Biochemist: The target is a DUF4440 domain-containing protein from Nocardia: MPALAHLADVVAALHFDLAEWMSSNAPPKVFDRFANALDDKFSAVTTVGQVIDRDTLLAGVWSAKNSQPGLRIEVSDLEELAHSGKLVTVRFVAENCLAEVRTRRLVTAILLVADHGYLWRSVHETAVAKTE

The starting design is an 86-residue minibinder: GEFFFFFFIIFIFILSFIKVFKKMEDKMSSDEKKEFKEFDKEFEKFKKDGGGDEEKFAKFFKQFLKIYKKLKGKKFFKKYLRKMRQ

Co-folded model of the target and the binder:
């Protein structure tokens, strides 16, 4: 399997689990998969320019269980920007879809190669303005 | 109108924690409760005004994080966070 296709699956799987958790009464294993994909030192820069750590993100995600019925997150345009040792840097588009509203963001992320896949080390998200 | 910011994960995050904090208000100090109630009041006004001002929303998220950091060390909230992992 080509490395880029595998990375695309990894990125898509994380966002699928997040959307599943937020859009339904998903079983705890869905949350656990999402949480276990994050490295212990994970942090994120949100679309409003604030840094949040792993614990803060997970507390929020846990609290958001089934809060957005119908939410889907579509991932596209994955690029591998760098691969040095166990660090892989990617960029992709994530788009939240709920009812007829779509909101897009550009994401740069650092992944760590681990024994059984990848761990997310950091993300930086920038909101994409709506056209028109 | 529609609240387009509802679809940002950060906004949903704030709404979810406001619900949790409201359930735990009686366990907060007087100063913490006053700060949270003022935040909740101002955030409700922001939502009613359409919530389209990105700079204003960024200030709300920053203030939310300050309140969260004060409360996350409390016994009642640590207990809530630990139950997430079980």
């Amino acid at each position: 399997m080509p490395a880029l296709a595998h990375l695309a699956d990894v990125v898509a799987a994380l966002h699928f689990d997040l959307a599943e958790w937020m859009s339904s009464n998903a079983p705890p294993k869905v949350f656990d998969r999402f949480a276990n994909a994050l490295d212990d030192k994970f942090s994120a820069v949100t679309t409003v320019g604030q840094v949040i750590d792993r614990d803060t993100l997970l507390a929020g995600v846990w609290s958001a269980k089934n809060s957005q019925p119908g939410l889907r997150i579509e991932v596209s345009d994955l690029e591998e920007l760098a691969h040095s040792g166990k660090l892989v840097t990617v960029r992709f588009v994530a788009e939240n879809c709920l009812a007829e509203v779509r909101t897009r963001r550009l994401v740069t992320a650092i992944l760590l190669v681990a024994d059984h896949g990848y761990l997310w080390r950091s993300v930086h998200e920038t909101a994409v303005a709506k056209t028109e | 109108g529609e609240f387009f910011f509802f679809f940002f994960i950060i906004f949903i995050f704030i709404l979810s924690f406001i619900k949790v904090f409201k359930k735990m208000e009686d366990k907060m100090s007087s100063d913490e409760k006053k700060e949270f109630k003022e935040f909740d009041k101002e955030f409700e006004k922001f939502k009613k005004d359409g919530g389209g001002d990105e700079e204003k929303f960024a200030k709300f998220f920053k203030q939310f994080l300050k309140i969260y950091k004060k409360l996350k060390g409390k016994k009642f909230f640590k207990k809530y966070l630990r139950k997430m992992r079980q």

How does it sit?

Structural biologist: Every structure and outcome here is predicted, with no measurements involved. In binder helix 2, I9 and I12 meet target M22, while F13 and F17 cover target G60. In helix 4, F61 and L65 lie against target Q50 and I52, and helix 5 reaches target W62.

Biochemist: Suppose we swap in F to M at position 8 and I to L at 12. Binder F8 grazes target T103, and I12 contacts target M22 and Q68. An upgrade?

Structural biologist: No, more of a wash in predicted binding, so the starting design stays. The binder shifts, with M8 reaching target Q68 and L12 only skimming target S63, A64 and S67. Gains and losses may cancel.

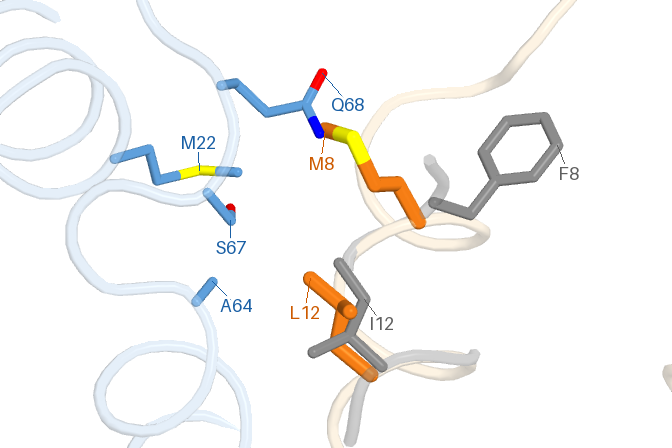
I to L at 12 and F to M at 8, with old side chains gray, new ones orange, and target M22, A64, S67 and Q68 blue. Throughout, dashed lines are the polar contacts of just the one model drawn; some don't hold up in repeat predictions, and the text doesn't count them.

Biochemist: Label I to V at 12 with R to Y at 85 as gain, loss or neutral. Binder I12 meets target M22 and Q68, while R85 forms a salt bridge with target D55 near target R54.

Structural biologist: A large predicted gain, and both edits carry forward. V12 keeps both partners, Y85 has no lasting contact, and binder F6 gains target T47 and A127. Smaller valine may fit better, or removing repulsion from R54 may help.

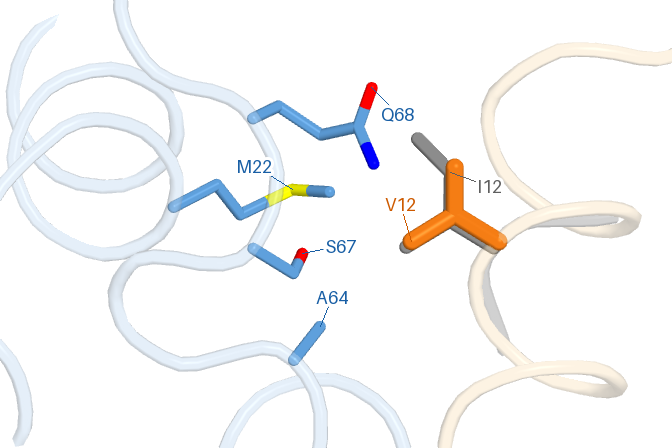
I to V at 12, beside target M22 and Q68.

Biochemist: What's the verdict on F to M at 17 and K to E at 83? F17 covers target A59, G60 and S63, and K83 leans on target W62.

Structural biologist: Unfavourable, with much weaker predicted binding. No reliable placement emerges, so new contacts are unknown. Losing a flat ring over glycine could matter, as could reversing the charge.

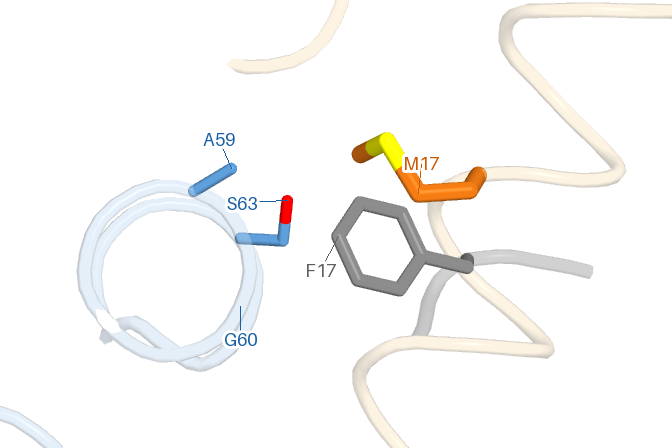
F to M at 17, beside target A59, G60 and S63.

Biochemist: What is the net effect of I to E at 9 and Y to F at 85? I9 touches target M22, while Y85 has no regular partner.

Structural biologist: A large net loss in predicted binding, with the binder's position uncertain. A carboxylate probably suits that nonpolar methionine poorly.

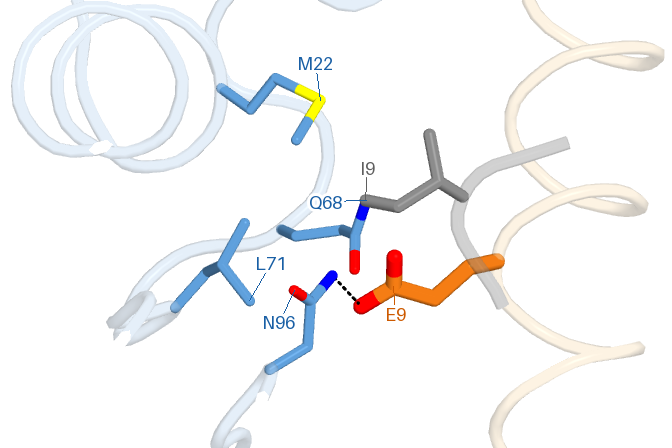
I to E at 9, near target M22 and L71.

Biochemist: Does F to W at 5 with A to Q at 58 outperform the best design so far? F5 contacts target V101, R102, T103 and K130, and A58 brushes target V48.

Structural biologist: No, it is predicted to underperform badly, without a dependable arrangement. Both side chains grow, so crowding is plausible.

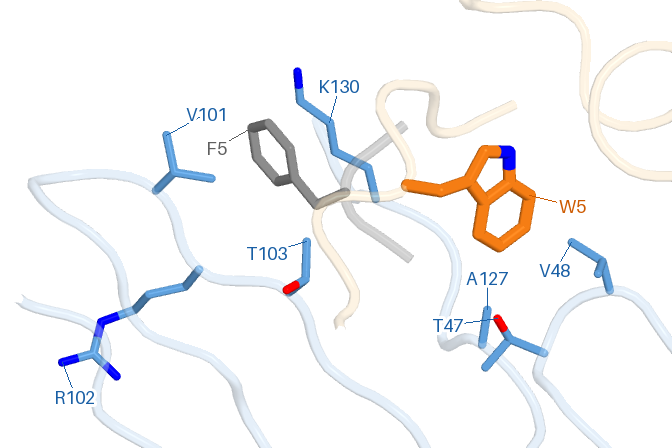
F to W at 5, overlaid on the earlier pose near target V101 and T103.

Biochemist: Would I to H at 10 and F to M at 13 be an upgrade? I10 meets target T46 and V48, and F13 spans target L57, G60, V61 and A64.

Structural biologist: No, a predicted downgrade. H10 keeps its partners, adds target T47 and hydrogen-bonds to T46, but M13 retains only G60. The lost aromatic coverage may outweigh the new bond.

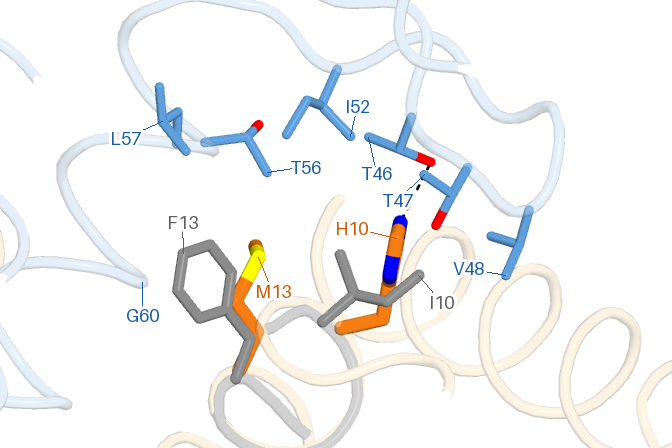
I to H at 10 and F to M at 13, near target T46, L57 and G60.

Biochemist: Gain, loss or neutral for F to L at 6 and F to W at 13? F6 touches target A127 and has a backbone hydrogen bond with target T47. F13 covers that same patch around target G60.

Structural biologist: A large predicted loss. The binder moves, putting L6 against target T46 and E125, and W13 against target T56, A59 and G60. Tryptophan may be too bulky for the original seat.

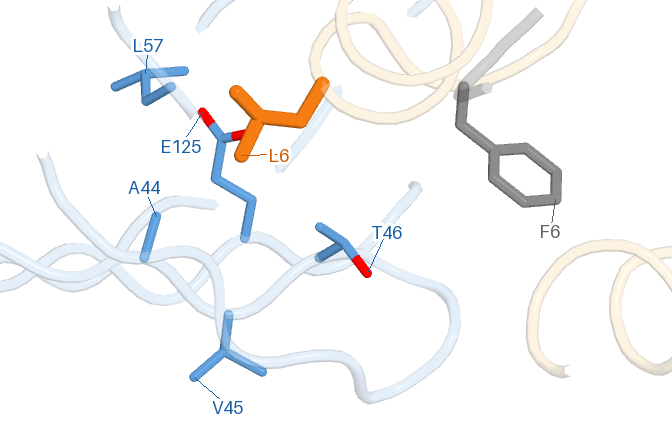
F to L at 6, with the old binder overlaid on the new pose near target T46 and E125.

Biochemist: What's the verdict on Y to Q at 68 and Y to S at 85? Y68 rests on target T56 and A59, while Y85 lacks a stable contact.

Structural biologist: Strongly unfavourable for predicted binding, with no trustworthy placement. Losing the ring at 68 seems the likelier cause, since it lies in the interface.

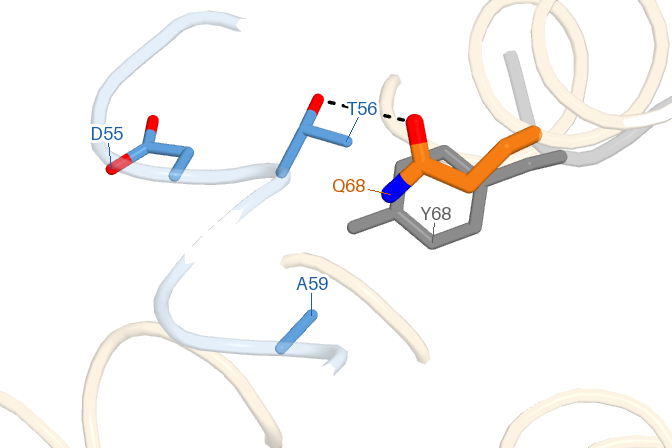
Y to Q at 68, beside target T56 and A59.

Biochemist: What is the net effect of G to N at 1 and I to V at 10? G1 has no consistent partner, and I10 touches target T46 and V48.

Structural biologist: A net gain in predicted binding, so both edits stay. V10 keeps T46, binder F8 gains target N96 and binder S16 gains target A64, though binder F6 loses target T47 and A127. A smaller side chain may let helix 2 settle better.

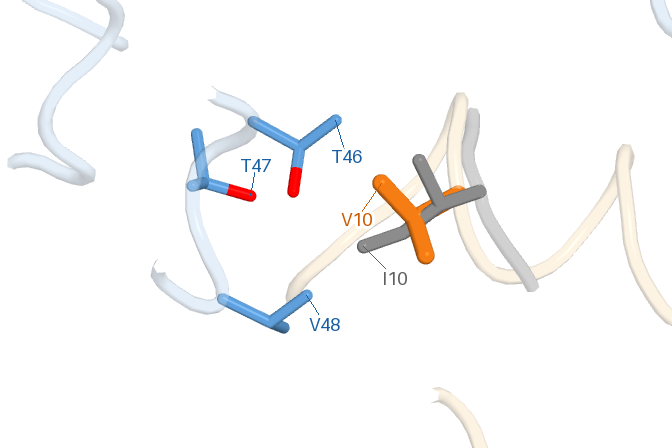
I to V at 10, beside target T46, T47 and V48.

Biochemist: Does F to Q at both 8 and 17 outperform that design? F8 now nestles among target Q68, L71, N96 and L98, and F17 covers target A59 and G60.

Structural biologist: No, predicted binding falls far short, and the complex is poorly defined. Polar amides probably cannot replace the rings' nonpolar surface.

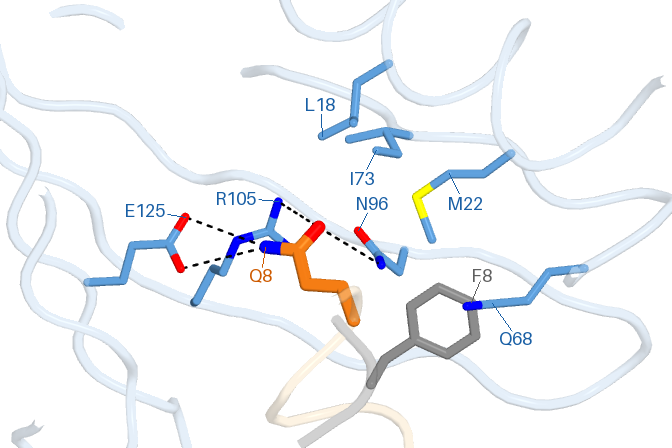
F to Q at 8, near target M22, Q68 and N96.

Biochemist: Suppose we take I to R at 9, which touches target M22, and F to Y at 17, over target A59 and G60. An upgrade?

Structural biologist: No, a steep predicted downgrade, with no convincing docking. Burying either a charge or a hydroxyl could be costly.

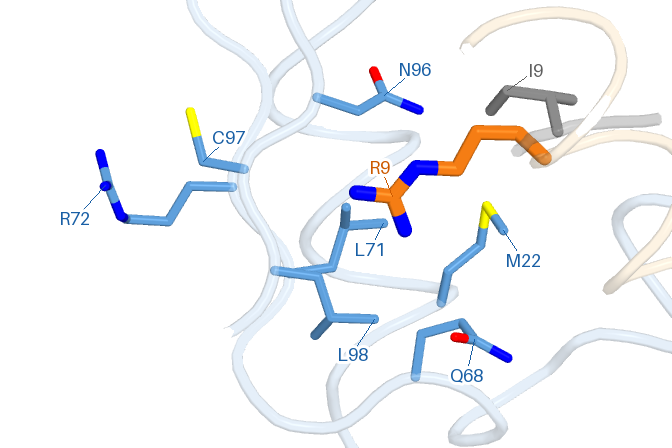
I to R at 9, overlaid on the earlier pose near target M22.

Biochemist: How would you label V to L at 12 with Y to I at 68? V12 contacts target M22 and Q68, and binder Y68 contacts target T56 and A59.

Structural biologist: A large predicted loss, leaving the interface unresolved. Leucine may fit poorly, as its earlier retreat from M22 suggests, but the missing tyrosine could also explain it.

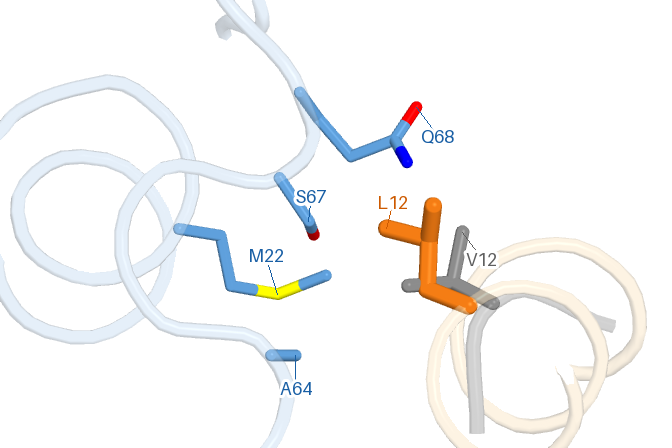
V to L at 12, overlaid on the earlier pose near target M22 and Q68.

Biochemist: Your verdict on F to D at 8 and F to Y at 17? F8 sits by target L71 and L98, and F17 on target A59 and G60.

Structural biologist: Unfavourable, with far weaker expected binding and no settled orientation. Aspartate among leucines is probably costly, though tyrosine may contribute.

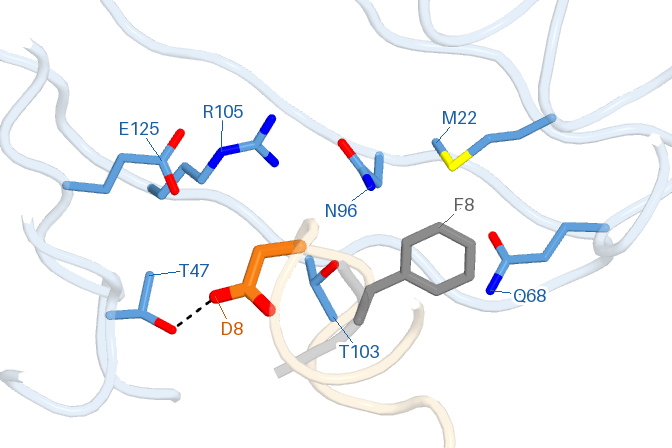
F to D at 8, near target M22, Q68 and N96.

Biochemist: And the net effect of F to H at 17 with F to Y at 76? F17 covers target A59 and G60, while F76 makes no persistent contact.

Structural biologist: A large predicted net loss, and the binder cannot be placed reliably. Histidine may be too small and polar for that patch.

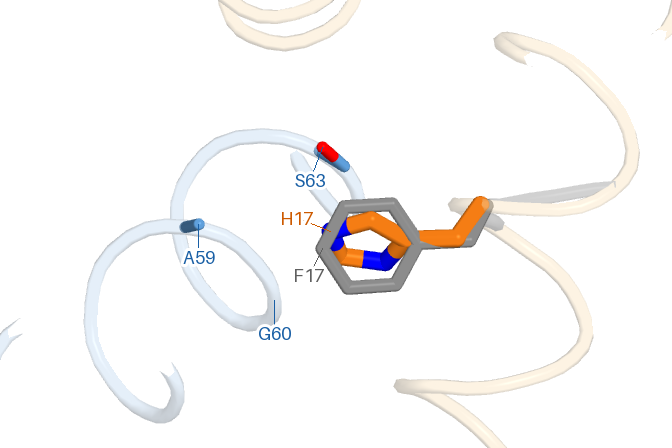
F to H at 17, overlaid on the earlier pose near target A59 and G60.

Biochemist: Does E to Y at 2 with F to K at 6 outperform the best design so far? E2 has no fixed partner, and F6 just grazes target T103.

Structural biologist: Yes, it is predicted to outperform, and both edits are kept. Y2 meets target T103 and K130, and K6 meets target A127. Binder F5 gains target N96, L98 and R102, while binder F8 loses N96. Broader contact from helix 1 probably helps.

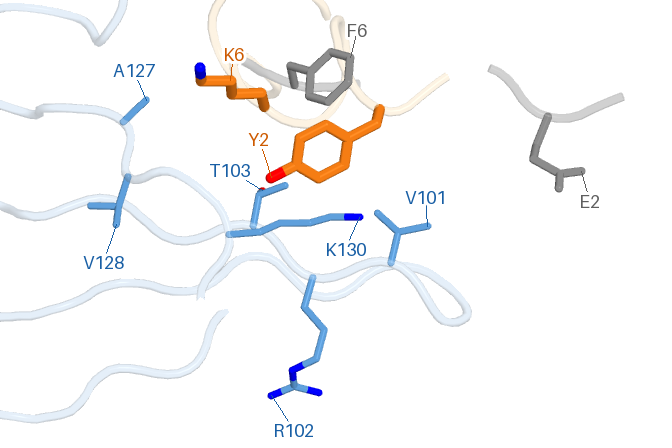
F to K at 6 and E to Y at 2, near target T103, A127 and K130.

Biochemist: Would F to S at 7 and V to I at 20 be an upgrade? F7 lies against target T47 and V48, and V20 brushes target S63.

Structural biologist: No, a major predicted downgrade. I20 rests against S63, but S7 scarcely reaches its partners, and binder Y2 and F5 lose contacts. The ring at 7 may brace helix 1.

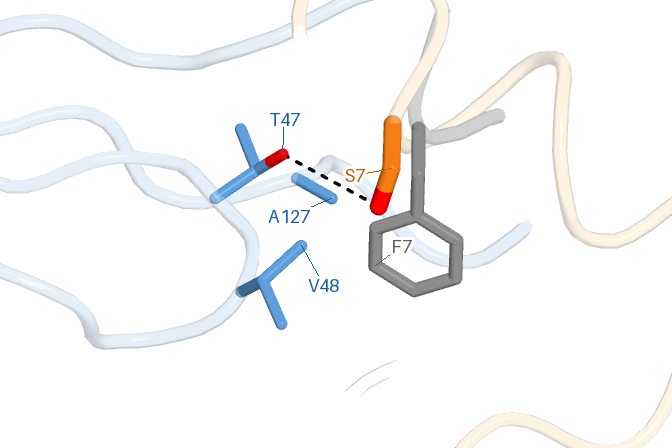
F to S at 7, beside target T47 and V48.

Biochemist: Gain, loss or neutral for F to I at 3 and F to W at 17? F3 has no lasting contact, and F17 covers target A59 and G60.

Structural biologist: A large predicted loss. W17 keeps both partners and hydrogen-bonds to target S63, so its own contacts don't explain this. Binder Y2 loses target T103 and F5 loses target N96 and L98, suggesting a disturbed helix 1.

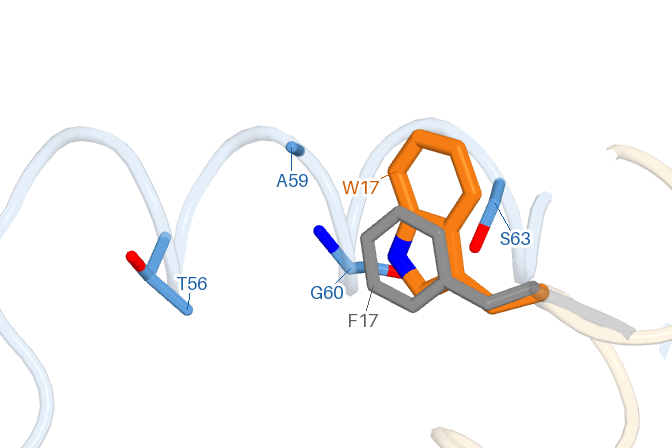
F to W at 17, beside target A59, G60 and S63.

Biochemist: Which design is best overall?

Structural biologist: The one carrying N1, Y2, K6, V10, V12 and Y85, predicted to bind far better than the start: NYFFFKFFIVFVFILSFIKVFKKMEDKMSSDEKKEFKEFDKEFEKFKKDGGGDEEKFAKFFKQFLKIYKKLKGKKFFKKYLRKMYQ

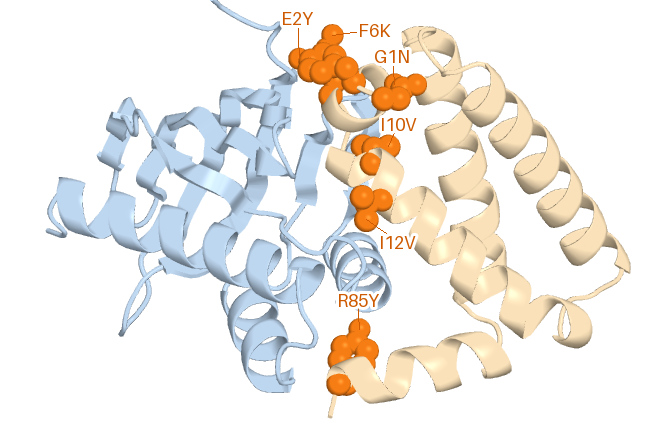
The final complex, with the target pale blue, the binder pale orange and changed side chains as orange spheres.

Biochemist: So what does this target want from a binder?

Structural biologist: The predictions favour a broad, mostly nonpolar face, although paired edits leave each position's share uncertain. They favour aromatic binder residues: Y2 and F5 by target T103, F7 on target V48, F8 by target L71, F13 and F17 over target G60, and Y68 on target T56. Around target M22 and T46, they prefer binder I9 and compact valines at 10 and 12, while lysine serves at 6. Binder F61, L65 and M84 also line the interface, but remain untested.

They argue against charge at 8 or 9, leucine at 12, tryptophan at 5 or 13, losing the rings at 7, 13 or 68, and replacing F17. An extra hydrogen bond does not appear to repay lost packing.